The chemical problem at this site is to cover exposed hydrophobic side chains while satisfying the charges and free backbone groups that lie among them. The target is a thioesterase domain-containing protein from Chaetothyriales, and the binder is a helical miniprotein of 76 residues. Structures and outcomes alike are computed, so each verdict comes from a prediction rather than an assay.

Target sequence: MGPSSRRYGPEFLEIPGIKNDFRIADPKARIAEYLKFYQRSDSASHFESALMRDIQILSATGPPNTTSVFELEMTPTYCSRMGNAHGGAVSLIFDMCTSMCIAPVARQGFWEFGGVSRTLNVTYMRPVRQGITVLIECEVLQVGKRLAMIRGLMKDKADGRVLCSCEHDKASIEFPETKL

Starting binder: GMEEARQRAKELLEKAADRGISNWEYNLALAYFMVGEYLYEKNSKKALTPKQQAKLDKVYAEGFSKVAKAAEKLLQ

Here is the predicted structure of the unmutated complex.
């Protein structure tokens, strides 16, 4: 694969949601801006695209208590033929939701381009049945210049029972910027 | 210079990938490299004076050198 076939070219930062928009002060609005990318017709080709179109941001707070709550209907898209959420789908839901939870901490030079996952640990405690609506509650437990730890809980919206939990460890993508 | 630093970082990352290294440290180094290439190209599209271009090249040479060092560590 030659240099011209790289996934991330010069146009990478022109895509909404790749670079956090620090001008949006409201945490929920900032996360919602990330989700708007997936409403564009040219975003349909990615693994997470269906999820990102389906998921709803209900609430978010910024530092020092950075949290977010997402909502998702567990349609067949996210489920195995046995009628429960696929374990891989649950993992993707947590990956995306806990990643978006960081957005309110971002500023120039600090989590500006998000991060990469070091670990994504998911514990499946109760079945996630097809057809229920889940809440995904996320909290940034620790965020520093280089590393962040985010916790997620997936709950049945109807009764509040915890179904799955997640711990997501991320490393920040930092590249020095030059004032010109 | 900057192009030499970029090419060295690229070569070391490719060597790491060829050896099957795909841990989070590799992923971070690769992401850092890609963001660096993007930002360098974006800033180079501006109408820069020779001084501004030299400053840009110095900063990005340092960044790509950090990538190269990270990749060397992975290859050890």
């Amino acid at each position: 694969m030659g240099p011209s076939s790289r996934r991330y070219g010069p146009e990478f930062l022109e895509i909404p949601g790749i670079k956090n928009d620090f001008r949006i002060a409201d945490p929920k609005a900032r996360i919602a801006e990330y989700l708007k990318f997936y409403q564009r017709s040219d975003s349909a080709s990615h693994f997470e695209s269906a999820l990102m179109r389906d998921i709803q941001i209900l609430s978010a707070t910024g530092p020092p208590n950075t949290t977010s709550v997402f909502e998702l209907e567990m349609t067949p898209t996210y489920c195995s033929r046995m009628g429960n959420a696929h374990g891989g789908a649950v993992s993707l839901i947590f990956d995306m939701c806990t990643s978006m939870c960081i957005a309110p901490v971002a500023r120039q030079g600090f989590w500006e381009f998000g991060g990469v996952s070091r670990t994504l640990n998911v514990t499946y405690m109760r079945p996630v049945r097809q057809g229920i609506t889940v809440l995904i509650e996320c909290e940034v437990l620790q965020v520093g210049k280089r590393l962040a730890m985010i916790r997620g809980l997936m709950k049945d919206k109807a009764d509040g029972r915890v179904l799955c939990s997640c711990e997501h460890d991320k490393a920040s993508i930092e590249f020095p910027e030059t004032k010109l | 210079g900057m192009e030499e630093a970029r090419q060295r970082a690229k070569e070391l990352l490719e060597k790491a990938a060829d050896r099957g290294i795909s841990n989070w440290e590799y992923n971070l180094a690769l992401a850092y490299f890609m963001v660096g290439e993007y930002l360098y190209e974006k800033n180079s599209k501006k109408a820069l004076t020779p001084k501004q271009q030299a400053k840009l090249d110095k900063v990005y040479a340092e960044g790509f050198s950090k990538v190269a060092k990270a990749a060397e560590k992975l290859l050890q």

At the start, the binder's second helix lies across target F113, V116 and I173 and reaches the N-terminal segment around target Y8. Its third helix follows the target's tail, F175 to L180. Substituted positions always belong to the binder.

The first step changes K to Y at position 10, M to L at 34, V to M at 35 and Y to L at 38. K10 grazes target R6, M34 meets target Y8, V35 covers target F113 and I173, and Y38 rests on target P10 and L13. Together these yield a predicted binder equivalent to the start, which stays. Y10 reaches target P3 and S4, while M35 trades target I173 for L13, so gains may offset losses.

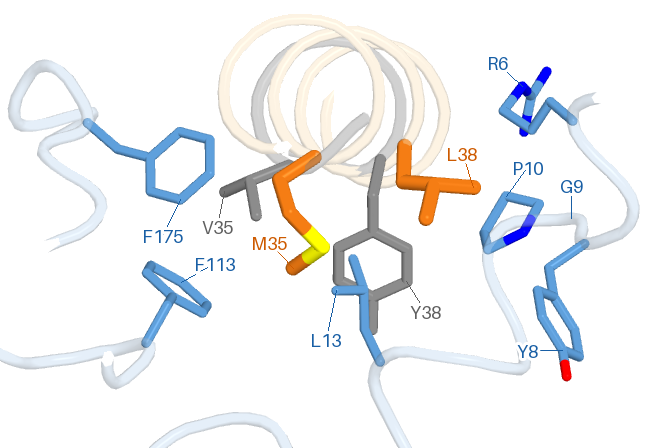
Y to L at 38 and V to M at 35 near target L13 and F113, with old side chains gray, new ones orange and the target blue. Here and below, any dashes link polar atoms that lie close in one sampled model; only those that persist from model to model count as bonds in the text.

Next come Y to K at position 38, which touches target P10 and L13, and K to E at 42, which has no steady partner. The pair barely moves predicted binding. K38 still meets target L13, so the ring seems dispensable in this pose.

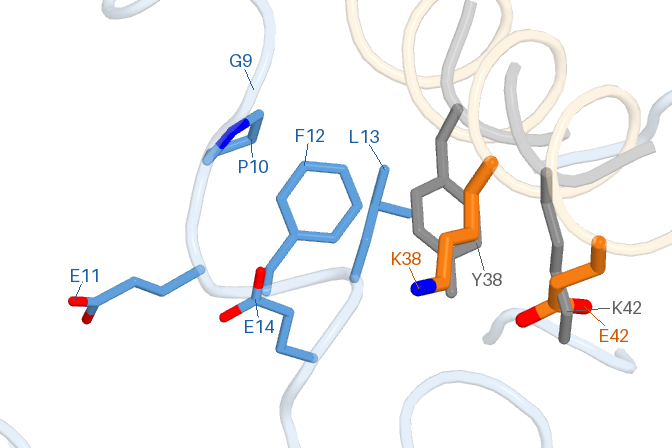
Y to K at 38 and K to E at 42, beside target P10, L13 and E14.

The third step changes L to M at position 28, L to V at 39, Q to N at 52 and K to L at 55. The leucines cover target V116, I173 and F113, Q52 brushes target L180, and K55 hydrogen-bonds to the backbone of target K179. If these are applied, binding is expected to go down. No reliable pose emerges, though leucine cannot reproduce the lysine's side-chain hydrogen bond.

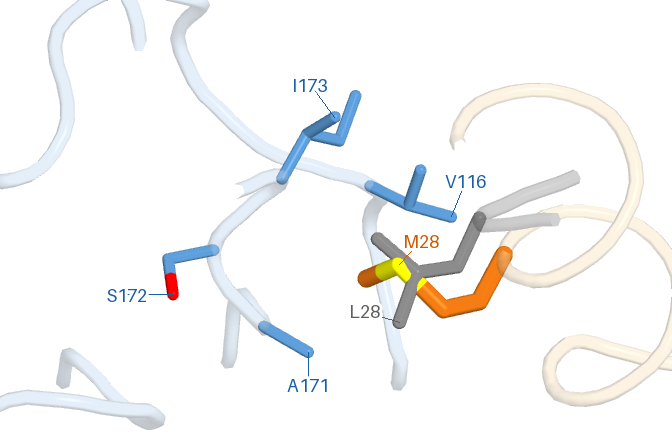
L to M at 28, near target V116 and I173.

Then we have F to Y at position 33, Y to M at 38, N to Y at 43 and F to E at 64. F33 lacks a partner, Y38 meets target P10 and L13, N43 meets target L180, and F64 grazes target F175. Carrying these, the binder is impaired in predicted binding. Its placement is too uncertain to explain why.

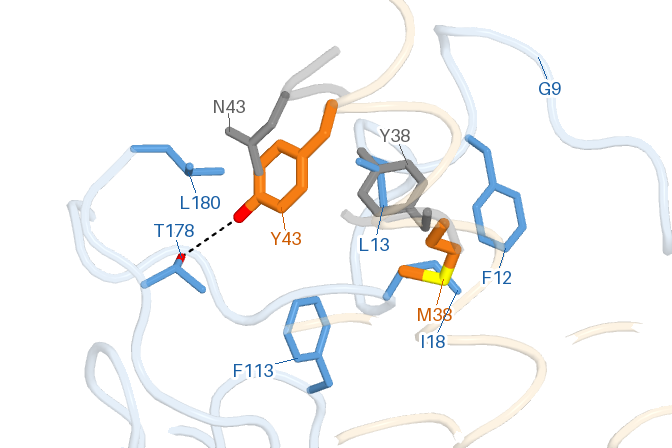
Y to M at 38 and N to Y at 43, with target L13, F113 and L180.

The fifth step changes K to E at position 10, L to F at 28, E to K at 37 and V to T at 59. K10 brushes target R6, L28 covers target V116 and I173, E37 is free, and V59 meets target P176 and T178. The result is a predicted match for the running best. F28 adds target A171 as binder W24 loses it, perhaps merely redistributing the packing.

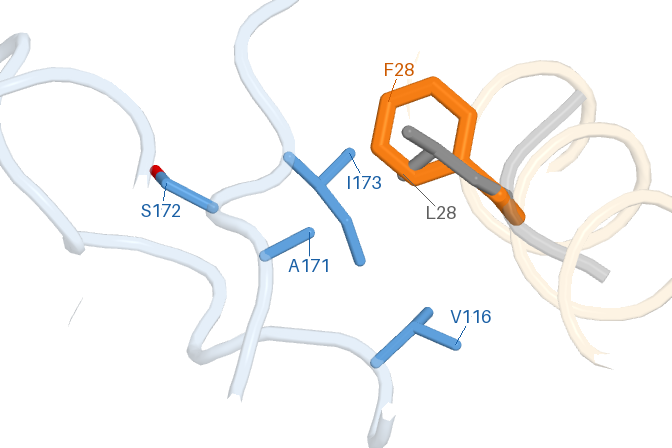
L to F at 28, beside target V116, A171 and I173.

F to W at position 33 and K to W at 46 replace one residue with no steady contact and a loop residue that skims target L180. Modelled binding hardly changes. Neither tryptophan settles onto the target, which probably explains the indifference.

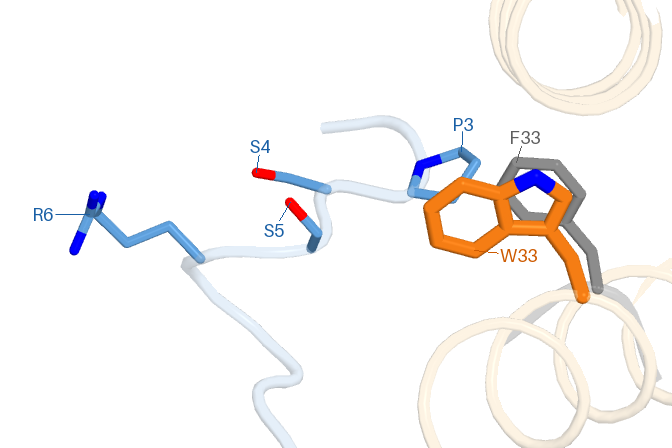
F to W at 33, with target P3 through R6.

The seventh step changes M to E at position 34, E to I at 37, Y to F at 38 and N to I at 43. E37 is free, while the others touch target Y8, P10, L13 and L180. With these applied, binding is expected to stay flat. E34 forms a salt bridge with target R6 and I37 meets target Y8, suggesting that extra contacts there buy little. The start remains the running best.

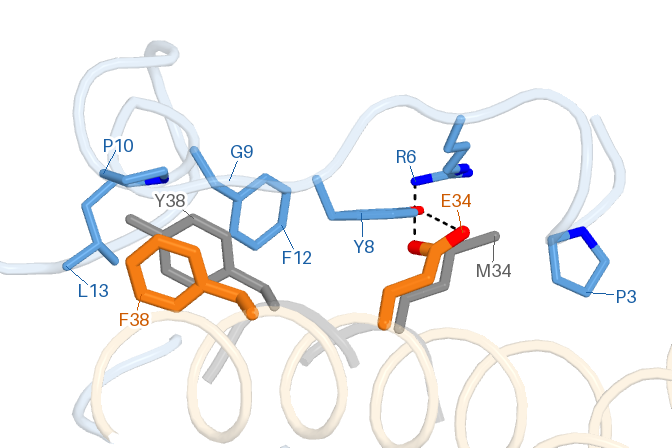
Y to F at 38 and M to E at 34, near target R6, Y8 and L13.

Now take Y to Q at position 32 and V to I at 59. Y32, on the second helix, lies against target E174 and F175, and V59, on the third, against target P176 and T178. Carrying both, the binder is greatly improved in predicted binding and becomes the running best. Q32 meets target I173 and hydrogen-bonds to the backbone of target E174. I59 only skims the tail, but binder Y60 gains a hydrogen bond to target T178. An amide plausibly suits this exposed backbone better than a bulky ring, though neither substitution is tested alone.

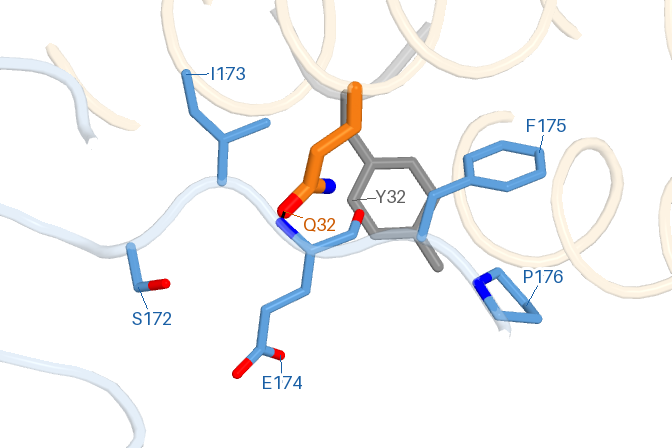
Y to Q at 32, beside target I173, E174 and F175.

The ninth step changes E to K at position 14, A to F at 17, Y to Q at 26 and E to L at 41, none of which steadily touches the target. These yield a far looser predicted binder, with no dependable pose. Direct contacts cannot explain it, though the binder's own helix packing may suffer.

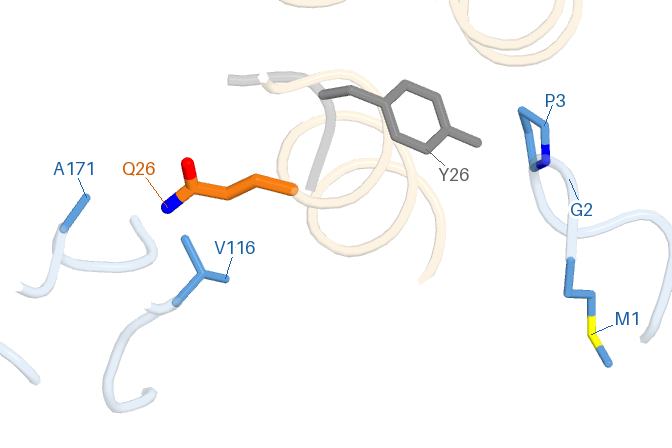
Y to Q at 26, laid onto the earlier pose, with target P3, V116 and A171.

Next are Y to V at position 26, which has no target partner, and L to W at 39, which sits on target F113. The pair sharply impairs modelled binding. W39 reaches target K19 as well, but the pose shifts and binder Q32 loses target I173. The indole may be too large, although losing Y26, as in the previous step, could also matter.

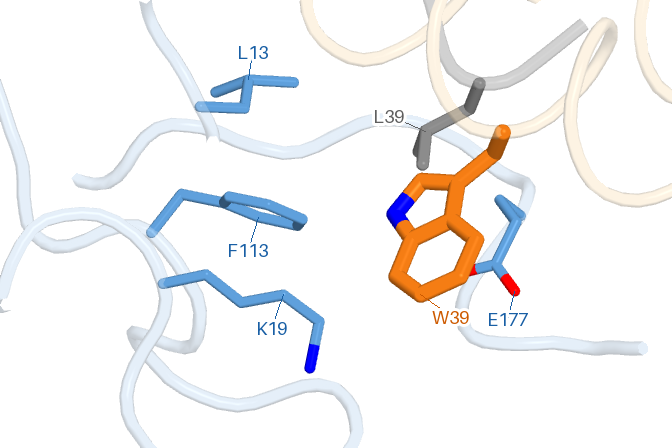
L to W at 39, near target K19 and F113.

The eleventh step changes Y to F at position 26, Q to R at 32, M to F at 34 and N to E at 43. Y26 is free, Q32 holds target I173 and E174, M34 meets target Y8 and F12, and N43 grazes target T178. If these are applied, predicted binding goes down. R32 keeps the backbone hydrogen bond but loses glutamine's packing, hinting that the bond alone is insufficient.

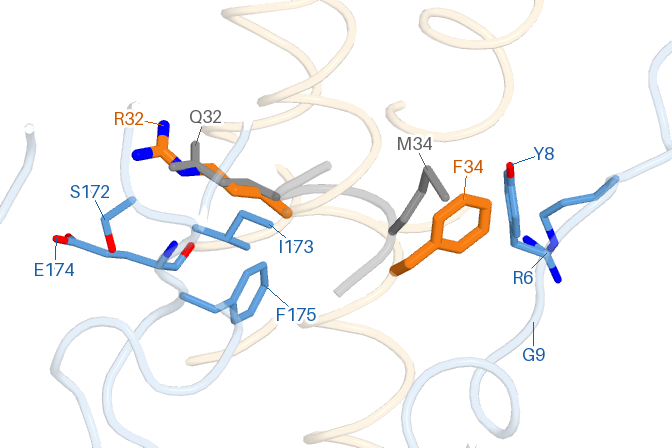
Q to R at 32 and M to F at 34, with target R6, Y8 and E174.

N to E at position 43 then returns alongside Y to N at 60. N43 brushes target T178, while Y60 hydrogen-bonds to that threonine and leans on target F175. Carrying these, the binder is improved in predicted binding, and both are kept. E43 meets target L180, N60 retains target F175, and binder V35 and L39 gain target F175 and E177 respectively. Removing the ring may let the tail settle against the second helix.

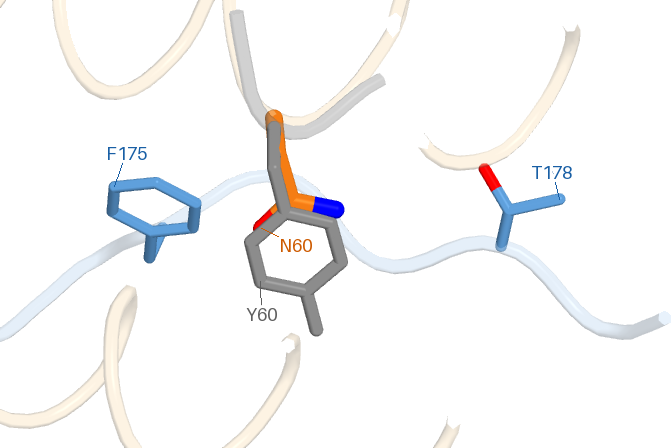
Y to N at 60, beside target F175 and T178.

The thirteenth step changes L to V at position 30, which lacks a partner, and N to W at 60, which touches target F175. This yields a looser predicted binder. V30 finds target P3 and W60 adds target T178, but binder V35 and L39 both lose target F175. That fits the idea of a large ring diverting the tail.

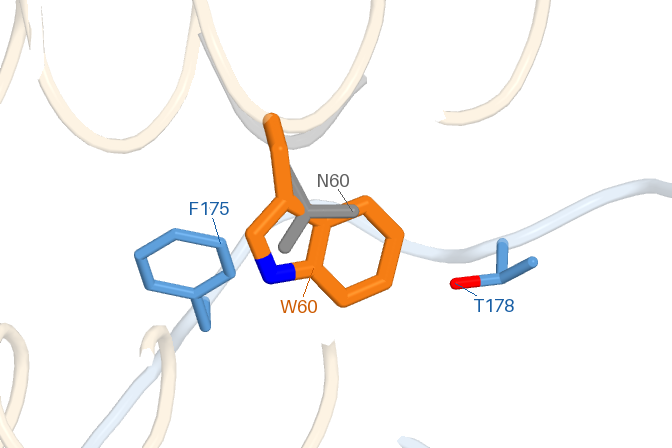
N to W at 60, with target F175 and T178.

Then come G to S at position 1, M to K at 34, E to K at 41 and N to K at 60. G1 and E41 are free, M34 meets target Y8 and F12, and N60 meets target F175. The set improves modelled binding and becomes the running best. The pose shifts, bringing binder A31, K34 and V35 onto target P16. K41 forms a salt bridge with target E14, and K60 lies along target F175 while hydrogen-bonding to target T178 and the P176 backbone. Lysine's greasy stem and polar tip seem suited to this tail, but the contributions cannot be separated.

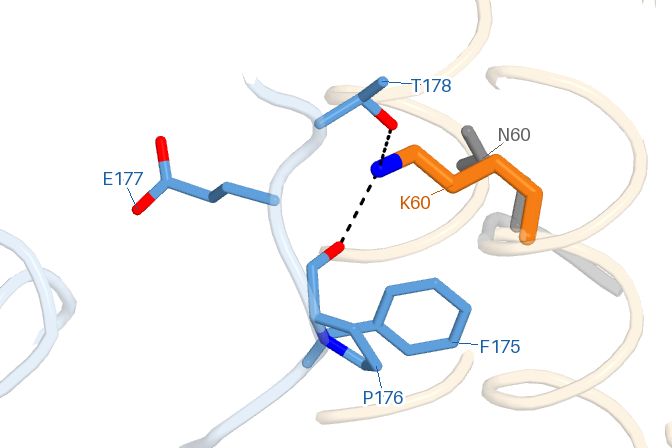
N to K at 60, near target F175, P176 and T178.

The fifteenth step changes K to F at position 34, which rests on target P16, and K to L at 55, which holds target T178 and the K179 backbone. With these applied, binding is expected to fall steeply. F34 meets target Y8, F12 and L13 in a shifted pose that gives up target P16, and L55 loses the hydrogen bond. Either loss could be responsible.

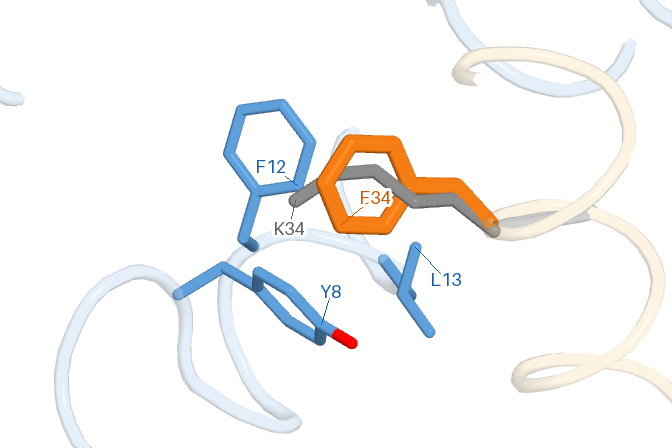
K to F at 34 near target Y8, F12 and L13, with the old binder laid onto the new pose.

Next are L to E at position 28, V to L at 35, K to Q at 41 and K to R at 55. L28 covers target V116 and I173, V35 nestles among target P16, F113, I173 and F175, and the lysines engage target E14 and K179. Carrying these, the binder is severely impaired in predicted binding. R55 preserves its contacts, but E28 scarcely touches, and both the salt bridge and binder Q32's hydrogen bond disappear. A carboxylate facing hydrophobic surface is one likely cost.

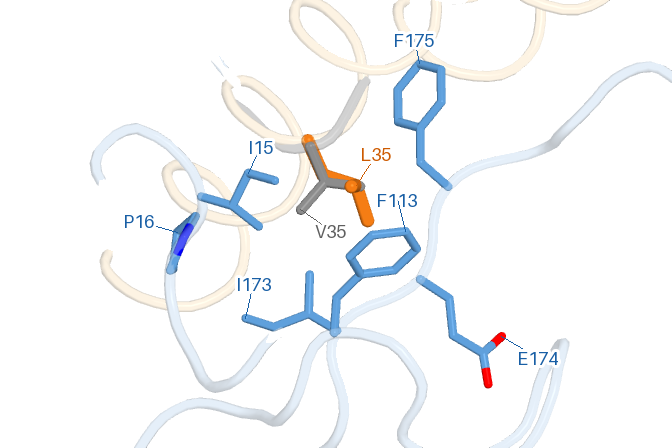
V to L at 35, among target P16, F113, I173 and F175.

The seventeenth step changes V to I at position 35, K to A at 41, Q to E at 52 and K to Y at 60. V35 occupies that same cluster, K41 pairs with target E14, Q52 meets target L180, and K60 bonds to target P176 and T178. These yield a much looser predicted binder. I35 keeps only target F113, Y60 only target F175, and the salt bridge goes, so several losses probably add up.

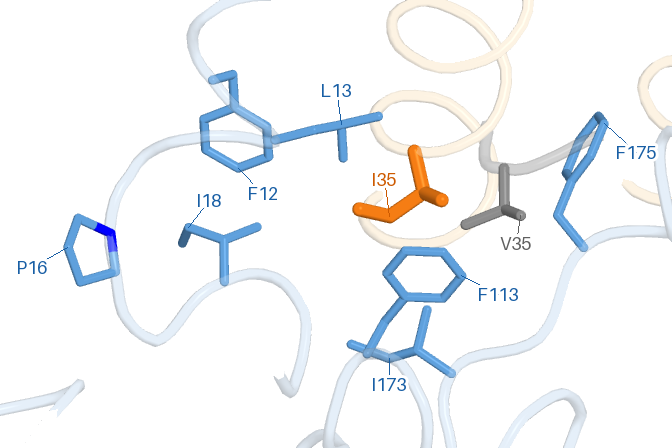
V to I at 35, with target P16, F113 and I173.

Q to M at position 32 and K to R at 60 replace residues that hydrogen-bond to the backbone at target E174 and P176 respectively. The pair strongly impairs predicted binding. M32 makes only glancing contacts, while R60 keeps its backbone bond but loses the one to target T178. The missing hydrogen bonds plausibly loosen the tail.

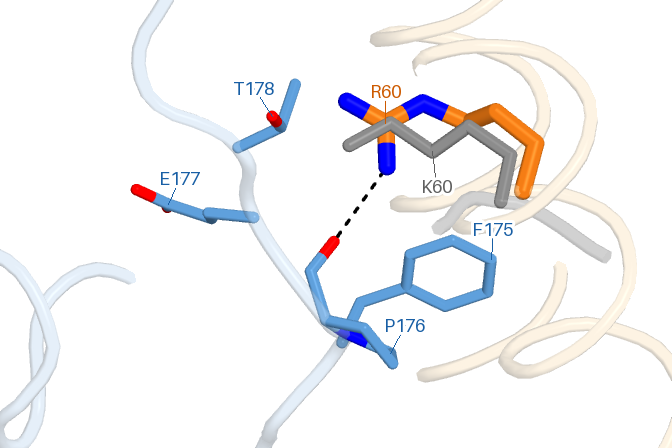
K to R at 60, beside target F175, P176 and T178.

The overall best is the design from the fourteenth step, with a confidently modelled interface and far better predicted binding than the start. It carries S1, Q32, K34, K41, E43, I59 and K60.

Final binder: SMEEARQRAKELLEKAADRGISNWEYNLALAQFKVGEYLYKKESKKALTPKQQAKLDKIKAEGFSKVAKAAEKLLQ

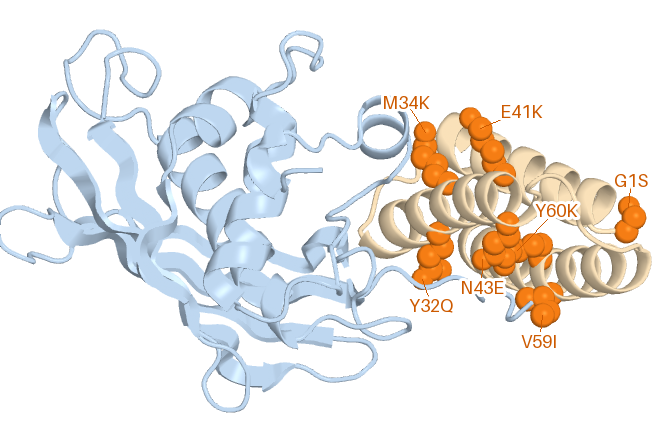
The final complex, with the target pale blue, the binder pale orange and side chains that differ from the start as orange spheres.

For this target, the predictions favor a hydrophobic stripe on the binder's second helix. W24 covers target R118 and A171, while L28, A31, V35 and L39 cover target V116, I173, P16, F113 and F175. Around that stripe they favor polar side chains that can also pack: Q32 at the backbone of target E174, K34 on target P16, and E43, K55 and K60 hydrogen-bonding along the target's tail. Binder K41 adds a positive charge opposite target E14.

The predictions argue against an acid at binder position 28, extra bulk at 35 once the cluster has formed, tryptophan at 39, phenylalanine at 34, rings at 60 and hydrophobic replacements at 32 or 55. Binder Y26 is prudently left alone, and added contacts with target P3 through Y8 bring no evident gain. Because every step combines substitutions, these preferences are inferences, but together they point to compact packing at the center and hydrogen bonds that hold the target's tail against it.